# Side-chain swaps in a nanobody against a GspE N-terminal domain

The site on this target, a type II secretion system protein GspE N-terminal domain-containing protein from Nitrospina sp., poses a problem of mixed chemistry. Its helices and loops present glutamates, basic and nonpolar side chains, and exposed backbone close together. A binder must cover this surface without burying charged or polar groups unpaired.

Target sequence: MGYFRLGLNNRMREKMHFSTYLLENEFVTAEELESALREQQTLRPTLGELAMERGWVSRKGIFKILRSQYKASQKGKRFGEIAVGLDMLTVLQVDELVLSQNHPSNFIGEILLSQGKLSVSSLIKALSGFNKILKIQNTL

Starting nanobody: QVQLQESGGGLVQAGGSLRLSCAASGSISSLGYTTWYRQAPGKQREWVATMAFLGRTGYASSVEGRFTLSRDNAKNTVYLQMNSLKPEDTAVYYCNLRSSRGQYWGQGTQVTVSS

Backbone model:
Amino acid sequence: MGYFRLGLNNRMREKMHFSTYLLENEFVTAEELESALREQQTLRPTLGELAMERGWVSRKGIFKILRSQYKASQKGKRFGEIAVGLDMLTVLQVDELVLSQNHPSNFIGEILLSQGKLSVSSLIKALSGFNKILKIQNTL
Amino acid sequence: QVQLQESGGGLVQAGGSLRLSCAASGSISSLGYTTWYRQAPGKQREWVATMAFLGRTGYASSVEGRFTLSRDNAKNTVYLQMNSLKPEDTAVYYCNLRSSRGQYWGQGTQVTVSS
Repeated sequence: MGYFRLGLNNRMREKMHFSTYLLENEFVTAEELESALREQQTLRPTLGELAMERGWVSRKGIFKILRSQYKASQKGKRFGEIAVGLDMLTVLQVDELVLSQNHPSNFIGEILLSQGKLSVSSLIKALSGFNKILKIQNTL
Repeated sequence: QVQLQESGGGLVQAGGSLRLSCAASGSISSLGYTTWYRQAPGKQREWVATMAFLGRTGYASSVEGRFTLSRDNAKNTVYLQMNSLKPEDTAVYYCNLRSSRGQYWGQGTQVTVSS
């Protein structure tokens, strides 16, 4: 069935997200996915939350970074870049925090299970099919 | 080991208010996300709202502006204030806790909104 469908050539140059795979292969409806993605946004910790949890930046420090982020001279800079520029975090600390944002509890498949929108068996099928897509991308 | 107890459900007329409580007991870690889900008869379970470990909140579009999360850290309790209730809010409401030690569910509390 088909990799020739639906403009996949353009998507094969970008890593396909699992959520896109779920929707395109009709494991979930658009409404179900939107609900899970909204929850995921809340479940994904921000860099500021992780930095405070580790004691690396105070609450005052977080507000200073956020205020700096909205200044015209800092337009387009990410939270971590500003934190390093203000000597509040090191580059290595920012790198560690970025890796920590990806946690199993905010995996979209787990969220869909928790919302009751996807069964365990359907998730296993979806992961198997998605892994085949990733294997083809890595082979090309 | 964590136990969650929901309370505060009941029968209320449309336009009314209720406050649900989710009290956590046991070996509670410092990092937890408290989530409310609901399930009406014959429907799939629905995400309602989530509070992150430092207080950041998110809401489903169907309840945003009407429902508000808050917490009392001394009591390990998260509250869901439900205002402007509609008959379509009728469901069993479940509390869920995601922590470094695992994911936990309460037994649910019934909310019934009559017209």

All structures and effects described here are computed rather than measured. Residues are numbered sequentially along each chain, without an antibody numbering scheme. Each round makes its swaps in the nanobody that is the running best.

## Tyr33 to Gln, Tyr59 to Asp

With Tyr33 to Gln in CDR1 and Tyr59 to Asp in CDR2, the binder is predicted to underperform the starting design by far. Gln33 still packs against target Leu43 and hydrogen-bonds to its backbone, and Asp59 retains the backbone hydrogen bond to target Arg38. Some contacts disappear elsewhere, including the hydrogen bond from binder Gln44 to target Glu32, but the size of the drop is not readily explained.

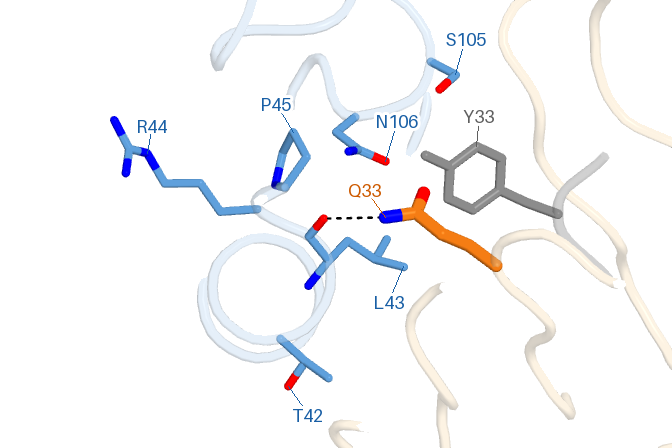
Tyr33 to Gln near target Leu43 and Pro45, with the old side chain gray, the new one orange and target residues blue. Each close-up shows one of several predicted models, with close polar atoms joined by dashes; the text counts only contacts that most of the models share.

## Phe53 to His, Arg56 to Leu

The binder bearing Phe53 to His and Arg56 to Leu falls far below the running best in prediction, with no reliable placement on the target. In CDR2, Phe53 lies against target Glu53, while Arg56 forms a salt bridge with target Glu49 and hydrogen-bonds to the backbone of target Thr42 and Arg44. A leucine side chain can make neither kind of bond.

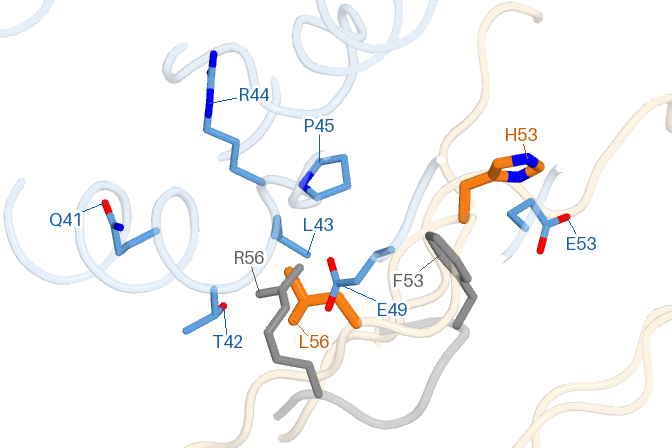
Arg56 to Leu and Phe53 to His near target Thr42, Arg44, Glu49 and Glu53.

## Arg56 to Tyr, Thr57 to Val

Next to the running best, the variant with Arg56 to Tyr and Thr57 to Val is expected to bind much worse. Its position on the target is uncertain. Thr57 only grazes target Thr42, so the likelier cause is that tyrosine lacks arginine's charge and multiple hydrogen-bond donors.

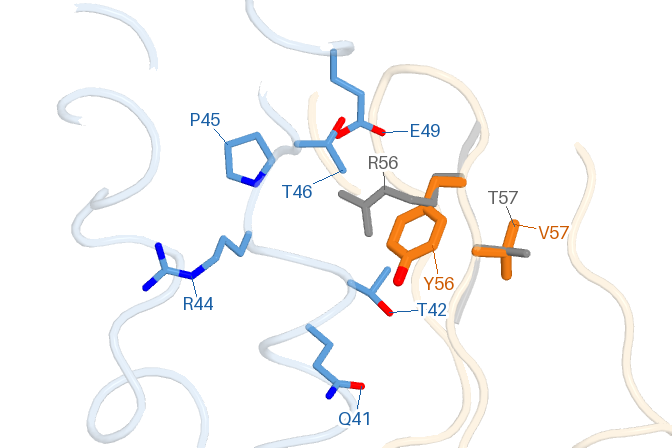
Arg56 to Tyr and Thr57 to Val, overlaid on the earlier pose near target Thr42 and Glu49.

## Gly32 to Ser, Arg101 to Leu

It would seem that Gly32 to Ser in CDR1 and Arg101 to Leu in CDR3 leave predicted affinity higher, and both are carried forward. Neither position touches the target consistently, before or after. Binder Ser30 gains a hydrogen bond to target Glu53, while binder Arg45 stops packing against target Gln115. An indirect effect on loop shape is plausible, but neither swap can be credited alone.

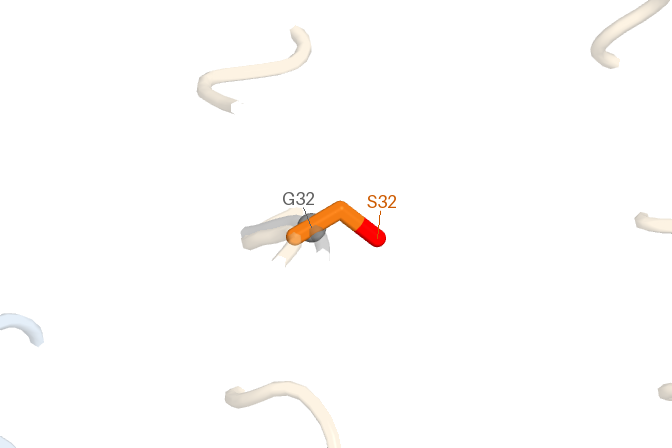
Gly32 to Ser, with no target residue near enough to be drawn.

## Tyr33 to Lys, Gly58 to Asp

Consider Tyr33 to Lys with Gly58 to Asp, which sharply worsens predicted binding. No dependable pose emerges. Lysine replaces the ring lying against target Leu43 with a flexible, charged chain. Gly58 in CDR2 skims target Thr42, where aspartate would add bulk and charge.

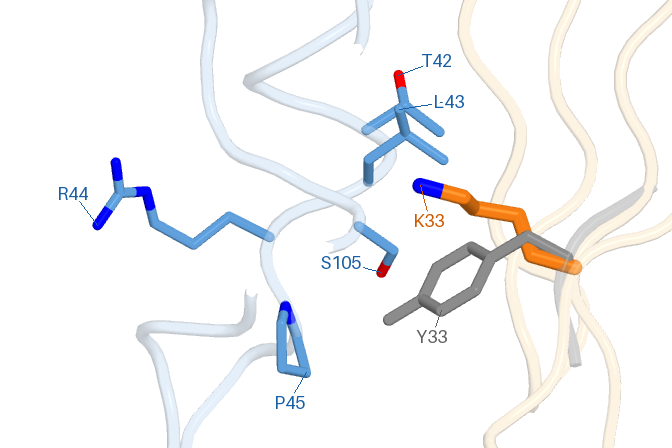
Tyr33 to Lys, overlaid on the earlier pose near target Leu43 and Pro45.

## Thr50 to Asp, Leu54 to Glu

For Thr50 to Asp and Leu54 to Glu, the model gives severely impaired binding and no settled pose. In CDR2, Thr50 rests on target Thr42, and Leu54 on target Glu49 and Met52. The swaps put carboxylates into these packing contacts, where they may be repelled by target Glu39 and Glu49.

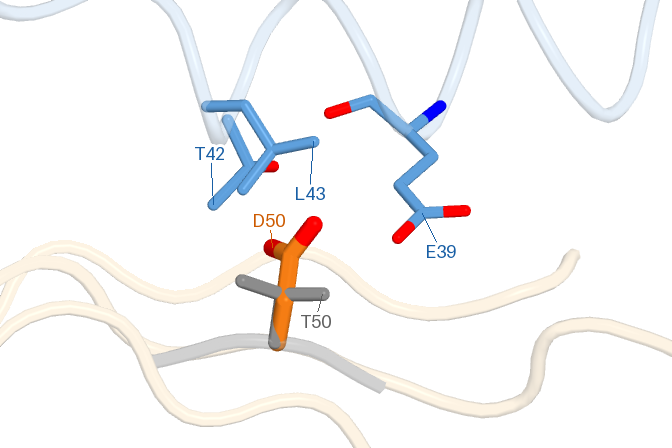
Thr50 to Asp, overlaid on the earlier pose near target Glu39, Thr42 and Leu43.

## Tyr59 to Asn, Ser99 to Asp

With Tyr59 to Asn and Ser99 to Asp, the binder is predicted to outperform the running best, and it takes that place. Asn59 keeps the backbone hydrogen bond to target Arg38, which needs no aromatic ring. Position 99 in CDR3 has no stable target contact in either form.

Binder Arg45 regains its packing on target Gln115. However, the Ser30 hydrogen bond is lost, as is the salt bridge from binder Arg98 to target Glu110, so the contacts do not clearly explain the gain.

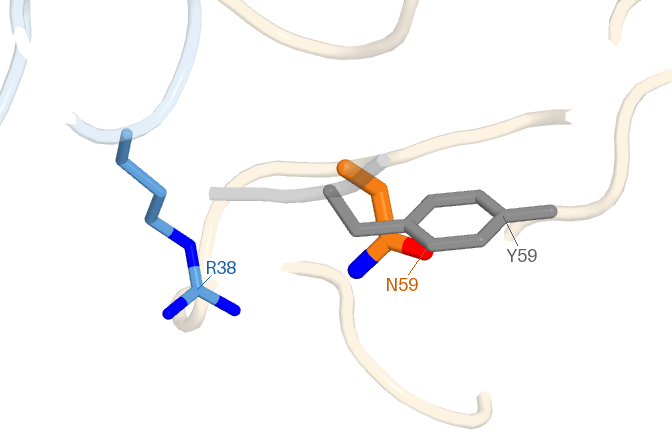
Tyr59 to Asn beside target Arg38.

## Ser30 to Gln, Gly58 to Asp

The binder bearing Ser30 to Gln and Gly58 to Asp is computed to trail the running best badly, and cannot be placed with confidence. Ser30 in CDR1 now only brushes target Glu53. Asp58 recurs here with a different partner swap, which suggests that it fits poorly beside target Thr42.

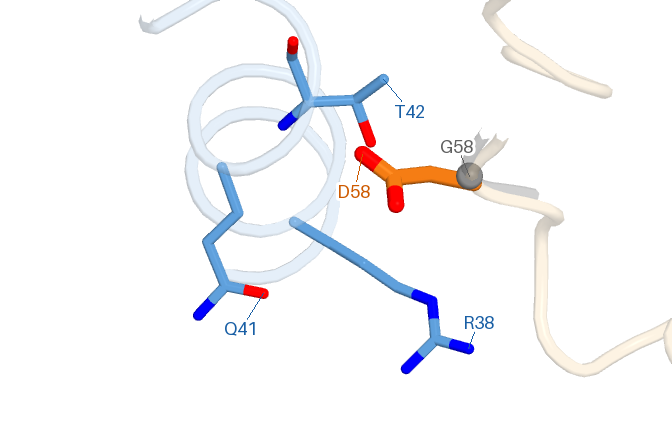
Gly58 to Asp, overlaid on the earlier pose near target Arg38, Gln41 and Thr42.

## Leu31 to Ile, Thr35 to Pro

Next to the running best, the variant with Leu31 to Ile and Thr35 to Pro, both in CDR1, has far weaker predicted binding. Leu31 packs against target Glu53, and Ile31 reaches target Glu49 as well. Pro35, like Thr35, scarcely meets target Glu39 and Leu43. Binder Tyr33 trades its hydrogen bond to the target Leu43 backbone for one to Glu49. Proline, which lacks a backbone NH, may distort the strand supporting it.

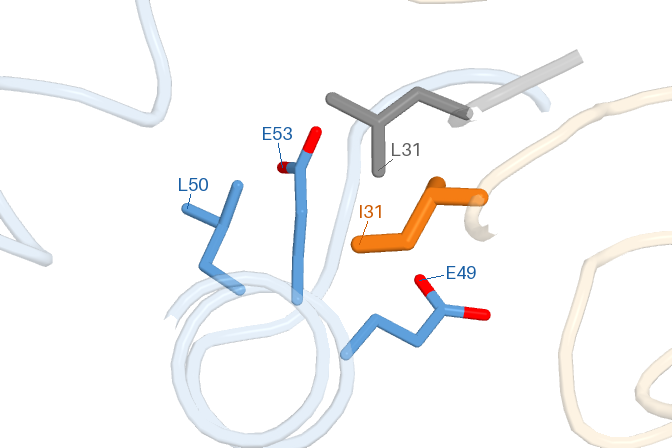
Leu31 to Ile near target Glu49, Leu50 and Glu53.

## Leu31 to Tyr, Arg98 to Asn

Leu31 to Tyr and Arg98 to Asn appear to leave modelled affinity much lower. Arg98 in CDR3 forms a salt bridge with target Glu39, packs against target Leu43 and hydrogen-bonds to target Ser114. The short, neutral Asn98 keeps none of this and only grazes target Ile124 in a shifted pose. Tyr31 loses the contact that leucine makes with target Glu53.

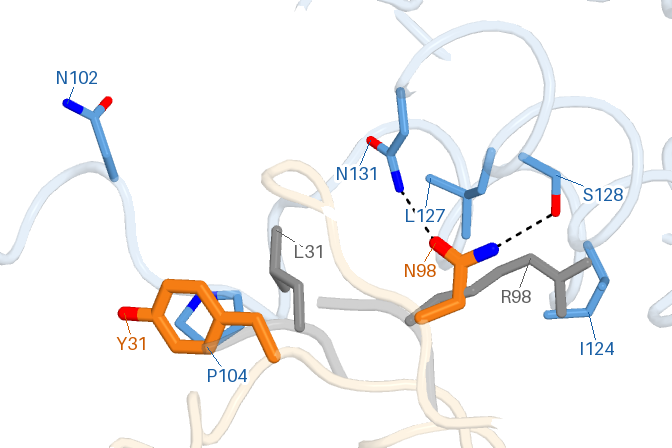
Arg98 to Asn and Leu31 to Tyr, with the old binder overlaid on the new pose near target Pro104, Ile124 and Leu127.

## Ala52 to His, Asn59 to Asp

Consider Ala52 to His with Asn59 to Asp, which greatly worsens predicted binding. Asp59 keeps the backbone hydrogen bond and adds a salt bridge to target Arg38, evidently not enough to help the pair overall. Ala52 lightly touches target Thr42 and Glu49, and the larger histidine also brushes target Leu43 through Pro45. It may crowd CDR2, since binder Phe53 loses its packing on target Pro45 and binder Arg56 its packing on target Thr42.

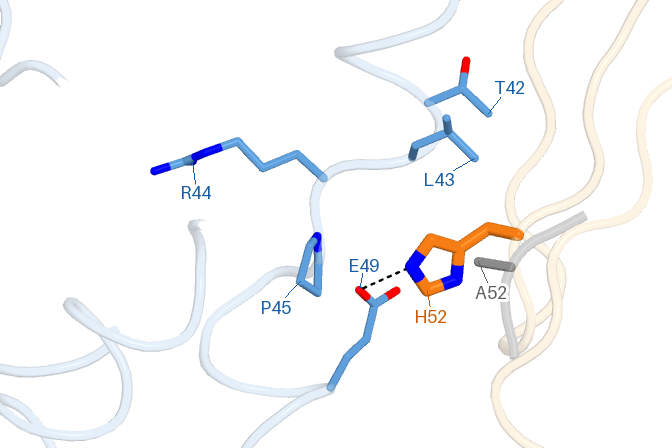
Ala52 to His near target Thr42 through Pro45 and Glu49.

## Tyr33 to Val, Ser100 to Asp

For Tyr33 to Val and Ser100 to Asp, the prediction is heavily impaired binding without a reliable pose. Valine is shorter than tyrosine, and its side chain cannot hydrogen-bond to the target Leu43 backbone. Ser100 in CDR3 has only a marginal contact with target His103, making position 33 the stronger suspect.

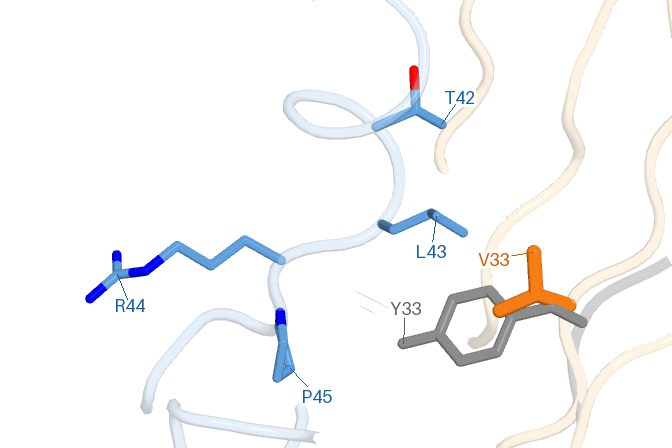
Tyr33 to Val near target Thr42, Leu43, Arg44 and Pro45.

## Leu54 to Ile, Arg98 to Ile

With Leu54 to Ile and Arg98 to Ile, the binder is predicted to underperform the running best by a wide margin. It adopts a different pose, in which Ile54 leaves target Glu49 and Met52 for Pro104 and Glu110, and Ile98 packs against target Leu127 and Ser128. As with Asn98, losing the charge that pairs with target Glu39 plausibly unseats the binder.

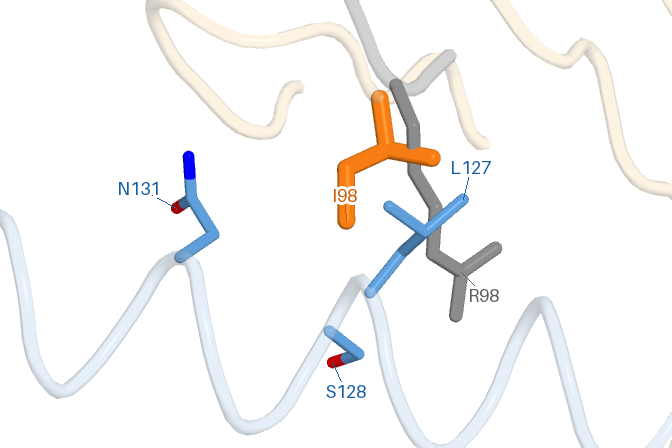
Arg98 to Ile, with the old binder overlaid on the new pose near target Leu127, Ser128 and Asn131.

## Thr35 to Val, Thr50 to Glu

The binder bearing Thr35 to Val and Thr50 to Glu does far worse than the running best in the model, and its pose is unresolved. Valine keeps threonine's shape but removes a hydroxyl near target Glu39. Glutamate brings length and charge to the contact with target Thr42, probably the greater disturbance.

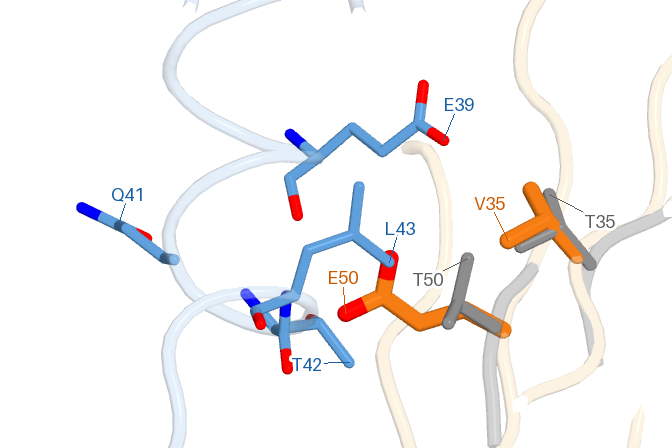
Thr50 to Glu and Thr35 to Val, overlaid on the earlier pose near target Glu39, Thr42 and Leu43.

## Leu54 to His, Gly58 to Asp

Next to the running best, the variant with Leu54 to His and Gly58 to Asp is expected to bind far worse. No clear placement is found. A polar ring may suit target Met52 less well than leucine does, but Asp58, beside target Thr42, again accompanies a large loss and could account for it.

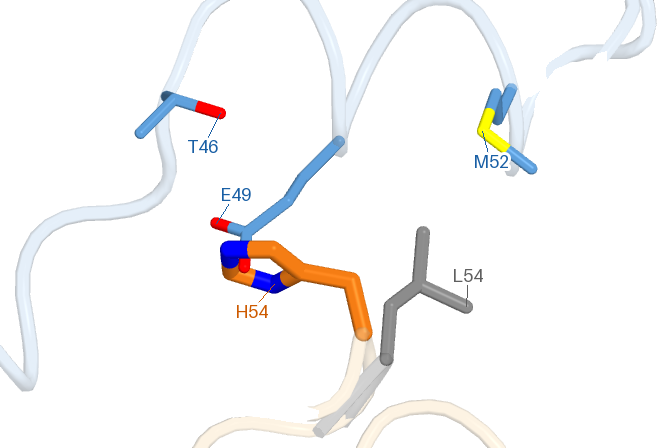
Leu54 to His, overlaid on the earlier pose near target Thr46, Glu49 and Met52.

## Thr35 to Ile, Arg56 to Lys

It would seem that Thr35 to Ile and Arg56 to Lys leave computed affinity far lower, with the pose in doubt. Arg56 in the running best hydrogen-bonds to the backbone of target Gln41, Thr42 and Arg44 while pairing with Glu49. Lysine keeps the charge but lacks the broad guanidinium group that can bridge these partners. Isoleucine's added bulk near target Glu39 and Leu43 may also contribute.

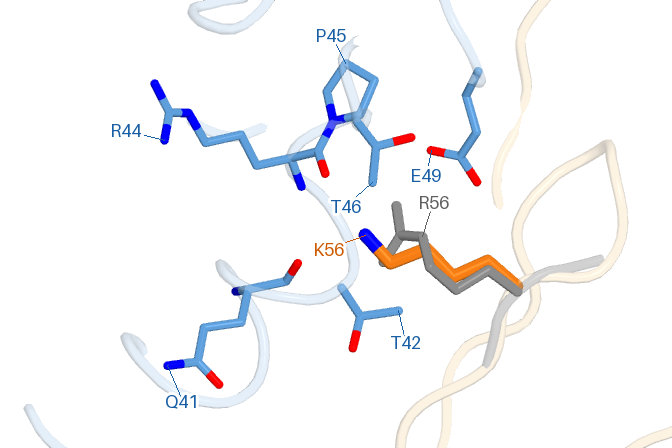
Arg56 to Lys, overlaid on the earlier pose near target Gln41, Thr42, Arg44 and Glu49.

## Thr50 to Arg, Gln103 to Leu

Consider Thr50 to Arg with Gln103 to Leu, which steeply worsens predicted binding and yields no trustworthy pose. Leucine cannot make the hydrogen bond from Gln103 in CDR3 to target Ser114. Both positive and negative residues at position 50 now accompany losses, suggesting that the contact with target Thr42 suits a small, neutral side chain.

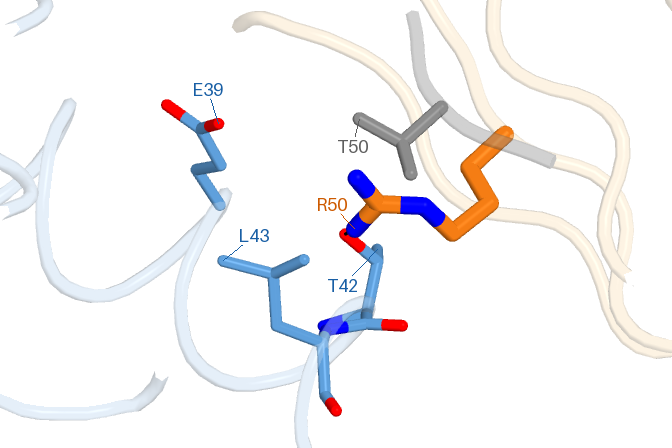
Thr50 to Arg near target Glu39, Thr42 and Leu43.

## Phe53 to Ala, Arg56 to Gly

For Phe53 to Ala and Arg56 to Gly, the model gives greatly impaired binding. Phe53 packs against target Pro45 and Glu49, next to the Arg56 network, and neither truncated residue keeps a lasting contact. The pose shifts and binder Tyr33 loses its bond to the target Leu43 backbone, suggesting that these CDR2 side chains help position the rest of the interface.

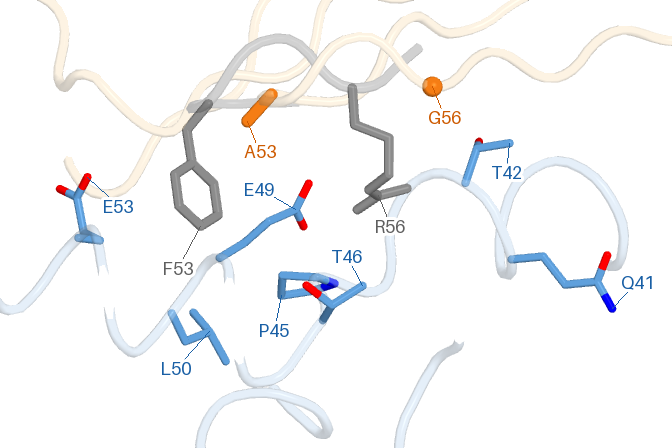
Arg56 to Gly and Phe53 to Ala near target Thr42, Pro45, Glu49 and Glu53.

## The resulting design

The overall best carries Gly32 to Ser, Tyr59 to Asn, Ser99 to Asp and Arg101 to Leu. It is predicted to bind far better than the start, with a confidently modelled interface.

Final nanobody: QVQLQESGGGLVQAGGSLRLSCAASGSISSLSYTTWYRQAPGKQREWVATMAFLGRTGNASSVEGRFTLSRDNAKNTVYLQMNSLKPEDTAVYYCNLRDSLGQYWGQGTQVTVSS

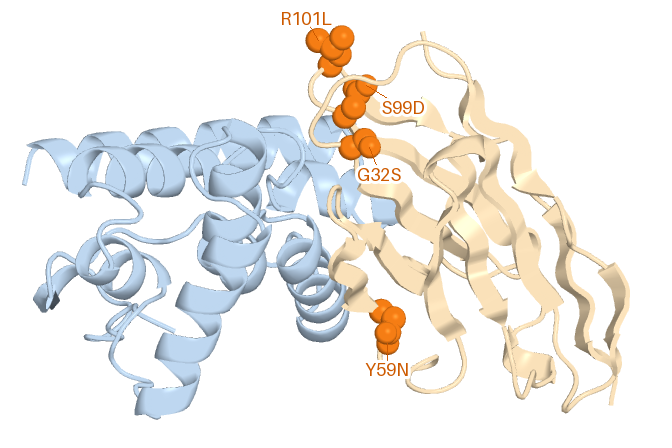
The final complex, with the target pale blue, the binder pale orange and side chains that differ from the start as orange spheres.

## What this target wants from a binder

Because every swap comes in a pair, preferences at single positions are inferences. The predictions favor arginine at binder positions 56 and 98, paired with target Glu49 and Glu39 respectively and hydrogen-bonded to neighboring groups. They also favor binder Tyr33 against target Leu43, a small neutral Thr50 against target Thr42, and nonpolar packing by binder Leu31, Phe53 and Leu54 around target Pro45 through Glu53.

Binder Gln103 supplies a hydrogen bond to target Ser114. The framework residues Tyr37, Gln44, Arg45, Trp47 and Trp105 complete the interface, although no round tests them.

The predictions disfavor replacing either of these arginines, adding charge at binder positions 50, 54 or 58, and altering Thr35 or enlarging Ala52. The favored changes lie at positions that have no steady target contact or, like 59, bond through the backbone.